The binder covered a surface made mostly of loops, with a short stretch of helix at its edge, on a DUF3828 domain-containing protein from Reyranella. Acidic and amide side chains were mixed there with arginines and exposed hydrophobic groups. All structures and binding effects described here came from computation, not experiment.

Target sequence: MLIDRSAKVFTTAPARPSSLRRRALLATLCVALPLQAYAQTPSAEAFLRDLYAPYLTGANQGQNYWDLGRYFAPDLARLMNDEARDARRRNEVPRLDGDPFVDAQEWDVKNFTLSVKTDGSSATAVVTFDNYGKAKRITLDLVLTPAGWRINDIGAPSGSLRALYR

Starting binder, a helical miniprotein of 80 residues: MRPFYTLSDEERRELRRQFEEFRRRLGDEAFAEIAAELRRNPGDKRALAKAIREAFPGASRRELAQLRYRFNRLFWSEAA

A model of the two together, with the target as the first chain:
């Protein structure tokens, strides 16, 4: 049987590998992991709340957005990765010089809000917050992929993340 | 104008040159140690900040803070 709580053993049994194992305890071990994973596949809102949670824990805390497949739709991740690879060939750094999730190089996020509207396999979101007293507004477009929801673009009044790449 | 702090082509080359100079001054072993520390404790940039101050002693506090952000990002983009 696959009960996460029993796998934790955090309350009852530290690992005594009870050599005798079997029938009972067996246990361990957890379902239908695909089912579990499917049942726990985050909504677009949950995906974004998890993405932004580190930004709310203190100044300049956040994500490594270069973990591209974790955050971005495959074709956007490819655009970003290709530009970074081409930059290395030319002895340059990638052109993006700020964190696109907060549109900043330094931050201390206050008054964070998130609003998400889902329409089938697409979603749009608006993020607002204060950064050192200055109001910020960021829009995100998301698409549902086999790996879950991913960012398809991030926008600001003057343009979008995709616009940085051809 | 630029929505996400983008670098011009000249800035991209200069920052690469600065990062390579930083790596050269630290040496490969110390450079790898900073990378490992940043992966273990992403929010703790004290070792990186110290190394930047030592490598660039004439830089202002604002310049050192910007280099800290920029070099931290380069460790992450290079690690992929």
């Amino acid at each position: 049987m696959l009960i996460d709580r029993s796998a934790k053993v955090f309350t009852t049994a530290p690992a005594r590998p009870s050599s005798l194992r079997r029938r009972a305890l067996l246990a361990t071990l957890c379902v239908a992991l695909p089912l579990q994973a499917y049942a726990q596949t985050p909504s677009a809102e949950a995906f974004l709340r998890d993405l932004y949670a580190p930004y709310l824990t203190g100044a300049n805390q956040g994500q490594n957005y270069w973990d591209l497949g974790r955050y971005f739709a495959p074709d956007l991740a490819r655009l970003m990765n290709d530009e970074a690879r081409d930059a290395r060939r030319r002895n340059e750094v990638p052109r993006l010089d700020g964190d696109p999730f907060v549109d900043a190089q330094e931050w201390d996020v206050k008054n964070f809000t998130l609003s998400v509207k889902t329409d089938g396999s697409s979603a749009t979101a608006v993020v607002t917050f204060d950064n050192y007293g200055k109001a910020k507004r960021i829009t995100l477009d998301l698409v549902l992929t086999p790996a879950g929801w991913r960012i398809n673009d991030i926008g600001a009044p003057s343009g979008s993340l995709r616009a940085l790449y051809r | 104008m630029r929505p996400f702090y983008t670098l011009s082509d000249e800035e991209r080359r200069e920052l690469r040159r600065q990062f390579e100079e930083f790596r050269r001054r630290l040496g490969d072993e110390a450079f790898a140690e900073i990378a490992a520390e940043l992966r273990r404790n992403p929010g703790d940039k004290r070792a990186l900040a110290k190394a930047i101050r030592e490598a660039f002693p004439g830089a202002s506090r604002r310049e050192l803070a910007q280099l800290r952000y920029r070099f931290n990002r380069l460790f992450w983009s290079e690690a992929a």

Each round made one or two swaps in the binder and was compared with the baseline, the best design up to then.

## Round 1: S77L

The outcome of S77L for predicted engagement of the target was an improvement. On the binder's fourth helix, serine had touched target W66, while leucine reached both W66 and P94. The larger hydrophobic side chain probably fitted those rings better. S77L entered the baseline.

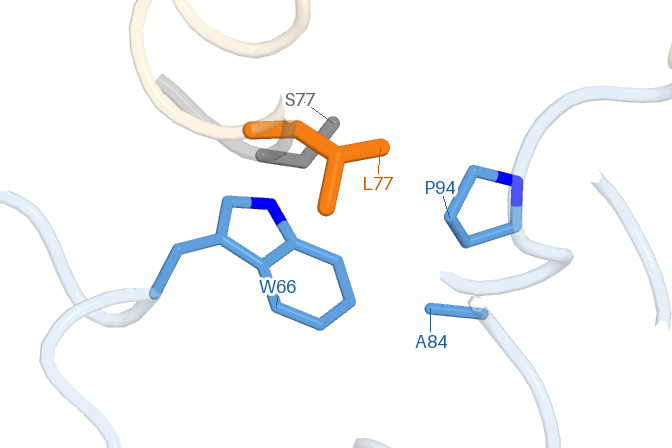
S77L near target W66 and P94, with the old side chain gray, the new one orange and target residues blue. The close-ups each come from a single predicted structure, whose polar contacts are dashed; some don't hold up in repeat predictions, and the text doesn't count them.

## Round 2: L7N and R12N

For L7N with R12N, the computed verdict was a large loss. In the N-terminal loop, N7 hydrogen-bonded to target D97 but gave up leucine's backbone bond to R95. On the first helix, N12 lost arginine's salt bridges to target E83 and E92. Either loss could have mattered, and neither swap was kept.

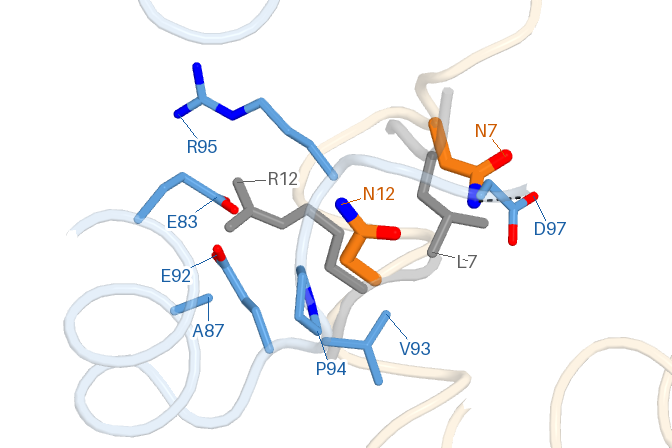
L7N and R12N with target E83, E92, R95 and D97.

## Round 3: L74F

Compared with the baseline, the binder carrying L74F showed lower predicted affinity. Leucine, on the fourth helix, had rested against target V93. Phenylalanine added P94, but binder Q66 and R73 lost hydrogen bonds to the target. The ring may have been too bulky for its neighbours to stay seated, and leucine remained.

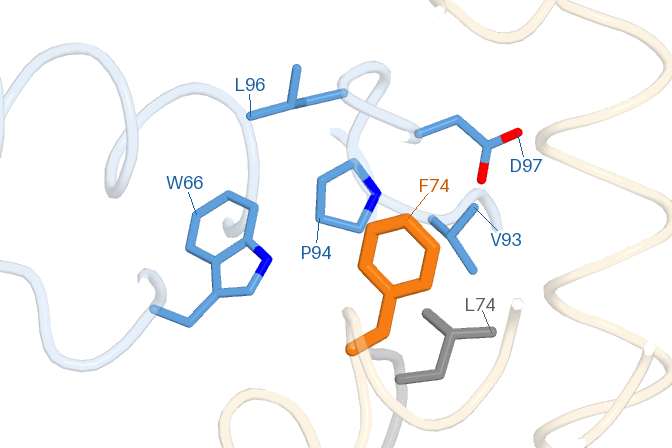
L74F beside target V93 and P94.

## Round 4: R68Q

With R68Q, the modelled complex was likely about as tight as the baseline. Glutamine gave up this fourth-helix position's salt bridge to target E106 and found no lasting partner. That charge pair apparently contributed little, though R68 was retained.

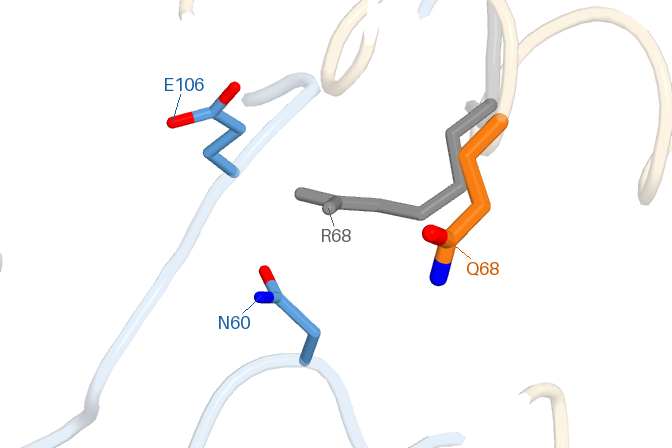
R68Q near target N60 and E106.

## Round 5: R12Q and L15S

Following R12Q and L15S, the complex was predicted to be less stable, and both were dropped. Q12 lost the salt bridges to target E83 and E92 and the hydrogen bonds to V93. S15, also on the first helix, still touched V93 but offered less hydrophobic surface than leucine. Both replacements of R12 had now fared badly, although neither was tested alone.

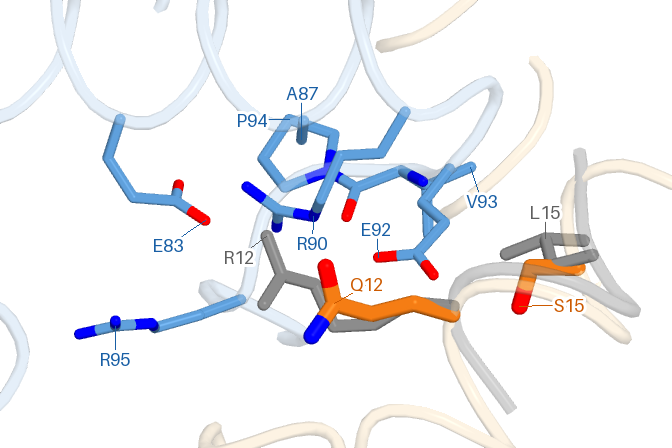
R12Q and L15S with target E83, E92 and V93.

## Round 6: R70M

The outcome of R70M for predicted binding was a large loss. Arginine had reached from the fourth helix to form a salt bridge with target D97, whereas uncharged methionine held no persistent contact. The binder shifted, and although its R73 took up D97, its N-terminal loop lost contacts. R70 appeared to anchor the pose, and it stayed.

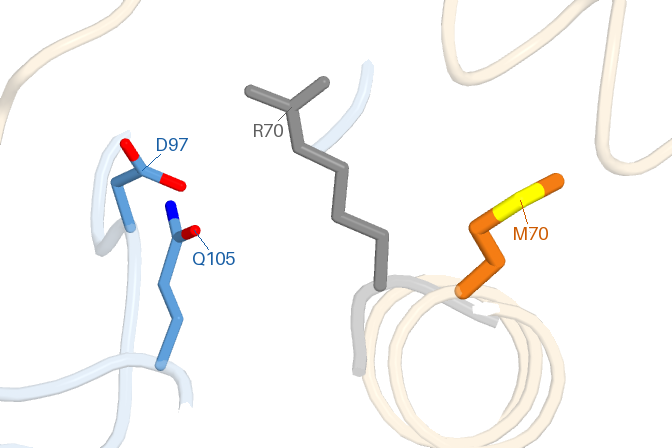
R70M with target D97 and Q105.

## Round 7: Y69F

For Y69F, the computed verdict was a gain. Tyrosine, on the fourth helix, had lain against target D97, G98, Q105 and W107 and hydrogen-bonded to the backbone of G98 and D99. Phenylalanine gave up those bonds but kept the packing and extended it to D99. The ring may have settled better without a hydroxyl to accommodate. Y69F was carried forward.

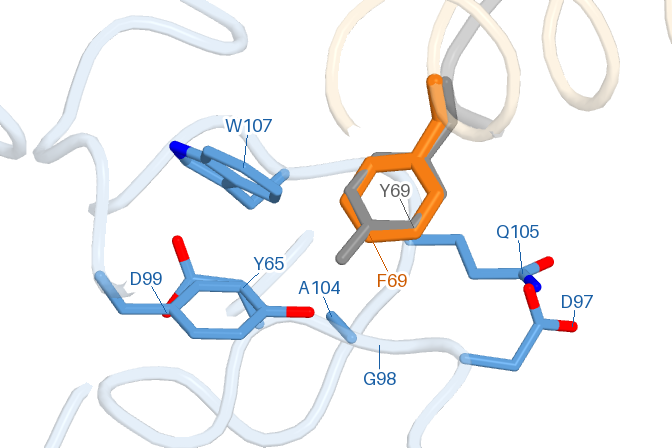
Y69F among target D97, G98, D99, Q105 and W107.

## Round 8: F69S

Relative to the baseline, the binder carrying F69S lost predicted affinity. Serine hydrogen-bonded to target E106 and the Q105 backbone but abandoned the ring's packing, and binder Y5 and L7 lost contacts too. Taken with tyrosine, this suggested that the site valued a broad ring over hydrogen bonds. F69 stayed.

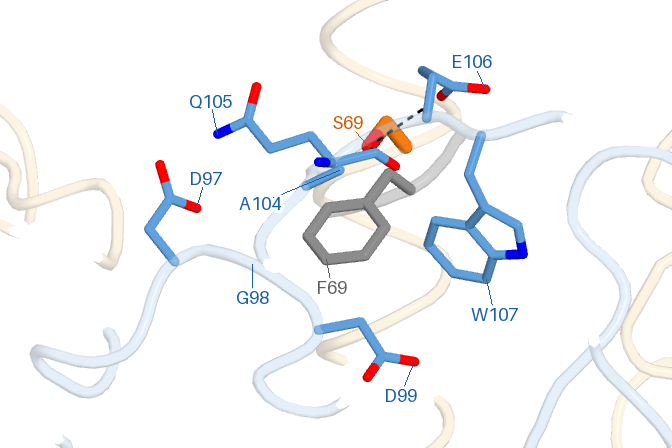
F69S with target G98, Q105, E106 and W107.

## Round 9: T6P and Q66T

With T6P and Q66T, the modelled complex was likely much looser, so neither was adopted. In the N-terminal loop, proline only grazed target R95, which threonine had lain against, and neighbouring binder Y5 lost packing. On the fourth helix, T66 lost glutamine's hydrogen bond to target Q105. Proline may have constrained the loop unfavourably, but this round could not separate the swaps.

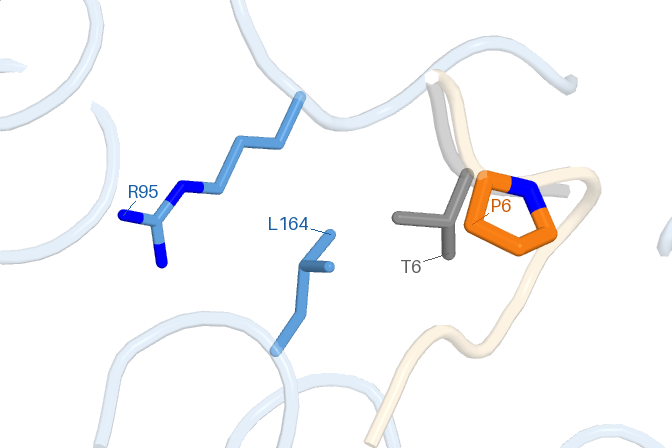
T6P near target R95 and L164.

## Round 10: P3A

Following P3A, the complex was predicted to be less stable. Near the binder's N-terminus, proline had brushed target D103, S158 and L164, and alanine brushed only D103 and S158. Such faint contacts did not explain the loss. Proline was kept.

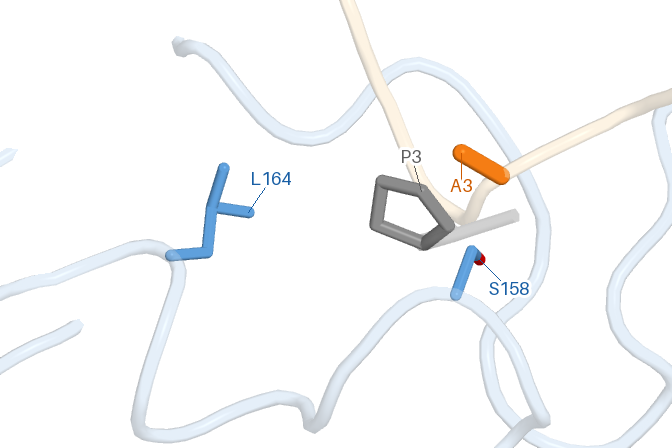
P3A near target S158 and L164.

## Round 11: A80Q

The outcome of A80Q for predicted engagement was essentially no change. The binder's C-terminal alanine had no regular partner, and glutamine merely skimmed target W66, probably too peripherally to matter. The baseline stood.

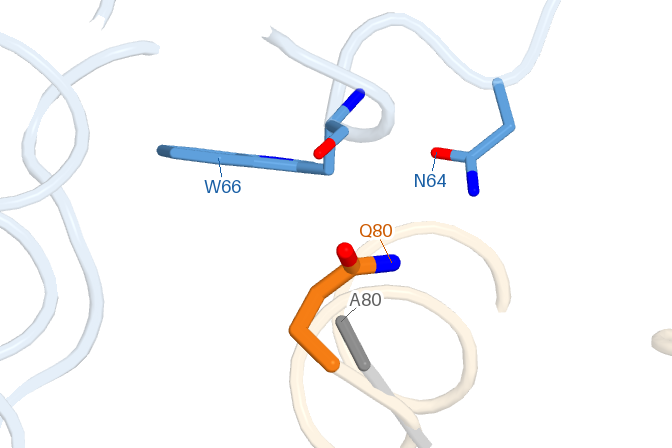
A80Q near target N64 and W66.

## Round 12: P3A and A65V

For P3A with A65V, the computed verdict was neutral, and neither was kept. A3 made only glancing contacts with target S158 and L164, while V65, on the fourth helix, met E106 as alanine had. Valine may have offset the cost of P3A, but the contacts showed no clear reason.

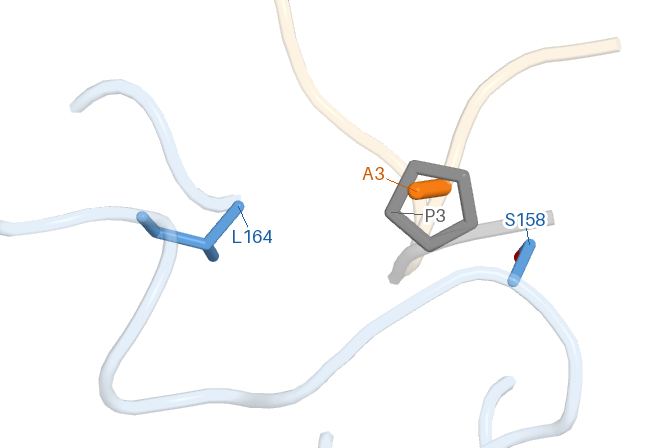
P3A with target S158 and L164.

## Round 13: R73Q

Compared with the baseline, the binder carrying R73Q showed a large loss of predicted affinity. From the fourth helix, arginine had lain against target Y65 and formed a salt bridge with D99. Glutamine lost both and just reached Q105, with the binder in a different pose. In this background the arginine seemed to hold the binder in register, and it remained.

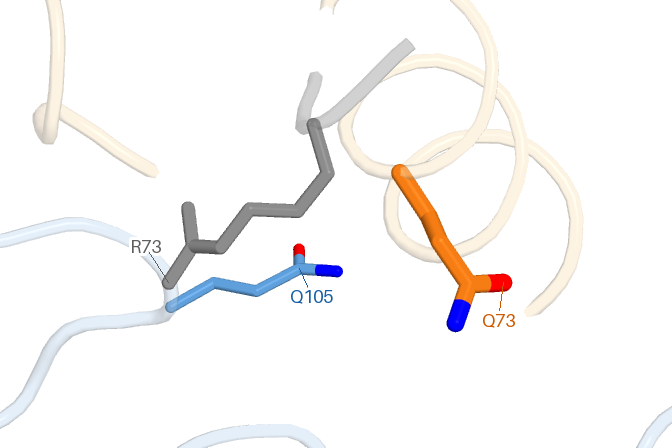
R73Q near target Q105, with the old binder laid onto the new pose.

## Round 14: R2S and P3A

With R2S and P3A, the modelled complex was likely no different from the baseline, which was kept. S2 brushed target D103 as well as the S158 that arginine had skimmed, and A3 settled against S158 more closely than proline had. This loop tip seemed to have no strict need for proline.

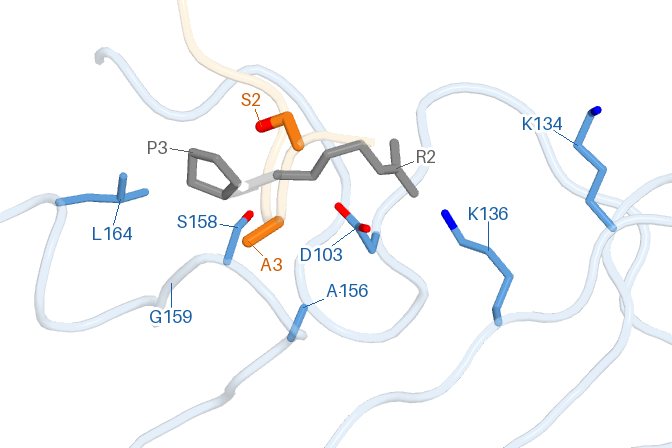
R2S and P3A near target D103, S158 and L164.

## Round 15: R39E and R73Q

Following R39E and R73Q, the complex was predicted to be more stable. On the second helix, R39 had lacked a consistent partner, but E39 hydrogen-bonded to target N64. Q73 gave up the D99 salt bridge and instead nestled against target Y65 and W66, hydrogen-bonding to both and to the L96 backbone.

R73Q alone had been strongly unfavourable on the same baseline, so R39E made the difference, perhaps by steadying a pose in which glutamine could find these partners. R39E was never tested alone. Both swaps entered the baseline.

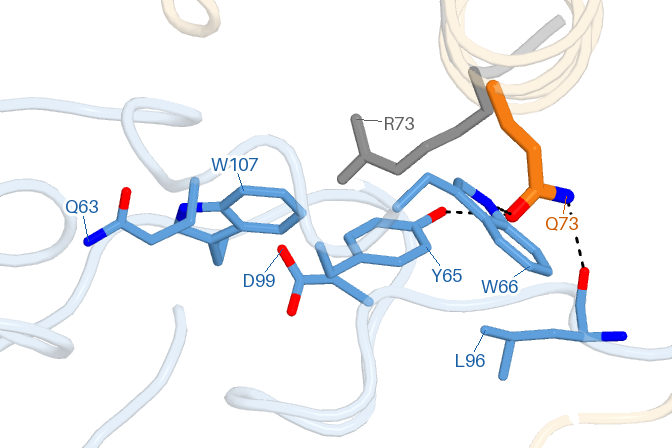
R73Q among target Y65, W66, L96 and D99.

## Round 16: A49M and A65V

The outcome of A49M with A65V for predicted binding was no real change. Position 49, on the third helix, stayed clear of the target with either side chain, and valine again met target E106 as alanine had. A new salt bridge from binder R61 to E106 brought no evident benefit, and neither swap was retained.

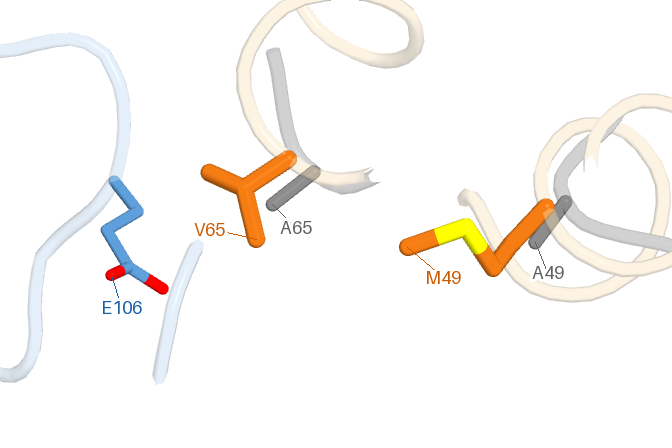
A49M and A65V with target E106.

## Round 17: P3V and A65R

For P3V with A65R, the computed verdict was a large loss. V3 lost proline's contact with target S158. R65 did not pair with target E106, alanine's neighbour, but lay against R95 and D97 in a different pose. A long, charged side chain may not have fitted where alanine and valine had, though P3V could also have contributed. Both were discarded.

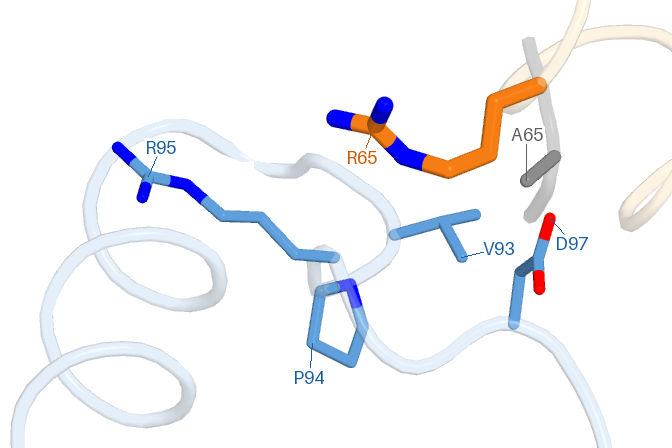
A65R near target R95 and D97, with the old binder laid onto the new pose.

## Round 18: Q66T

Relative to the baseline, the binder carrying Q66T showed about the same predicted affinity and was not adopted. Glutamine by now only grazed target Q105, as did threonine. This pointed toward T6P as the problem in round 9, although Q66 had still made its hydrogen bond then.

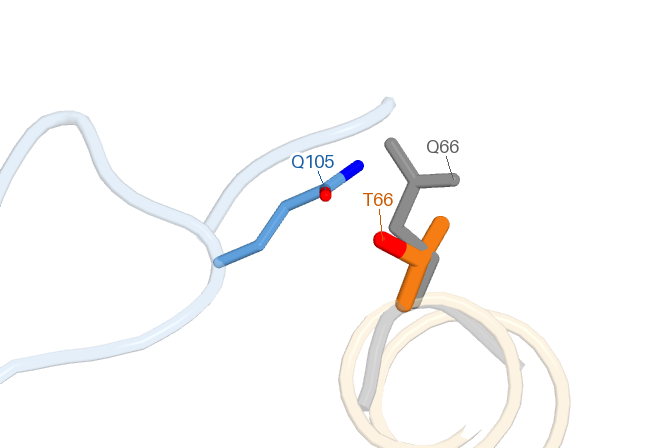
Q66T beside target Q105.

## The resulting design

The best design came from round 15 and carried R39E, Y69F, R73Q and L77. Its modelled interface was confident, and its predicted binding was far better than at the start.

Final sequence: MRPFYTLSDEERRELRRQFEEFRRRLGDEAFAEIAAELERNPGDKRALAKAIREAFPGASRRELAQLRFRFNQLFWLEAA

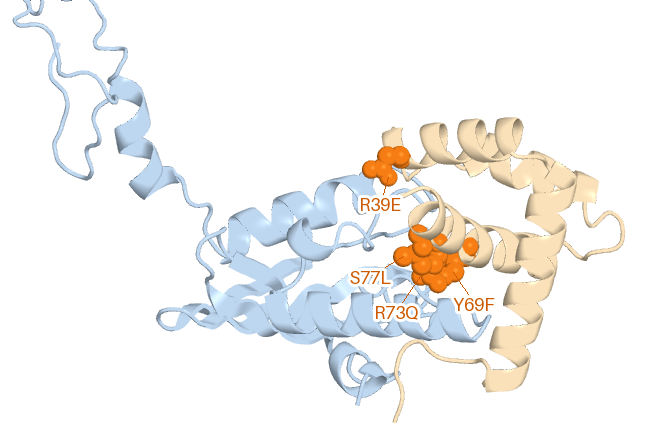
The final complex, with the target pale blue, the binder pale orange and side chains that differ from the start as orange spheres.

## What the target wanted

The predictions favoured a fourth helix with phenylalanine at 69 over target D97 to D99 and Q105, arginine at 70 paired with D97, leucine at 74 against V93, and leucine at 77 against W66 and P94. Glutamine at 73 was favoured only alongside E39, which bonded to target N64. Paired swaps also supported, less directly, keeping binder R12 against target E83 and E92, with L7 and L15 packing nearby. Binder positions 49, 66, 68 and 80 appeared tolerant.

The predictions argued against removing the charge at 70, shrinking the ring at 69, putting phenylalanine at 74 or introducing Q73 alone. Proline at 6 and arginine at 65 were suspect, though neither was isolated.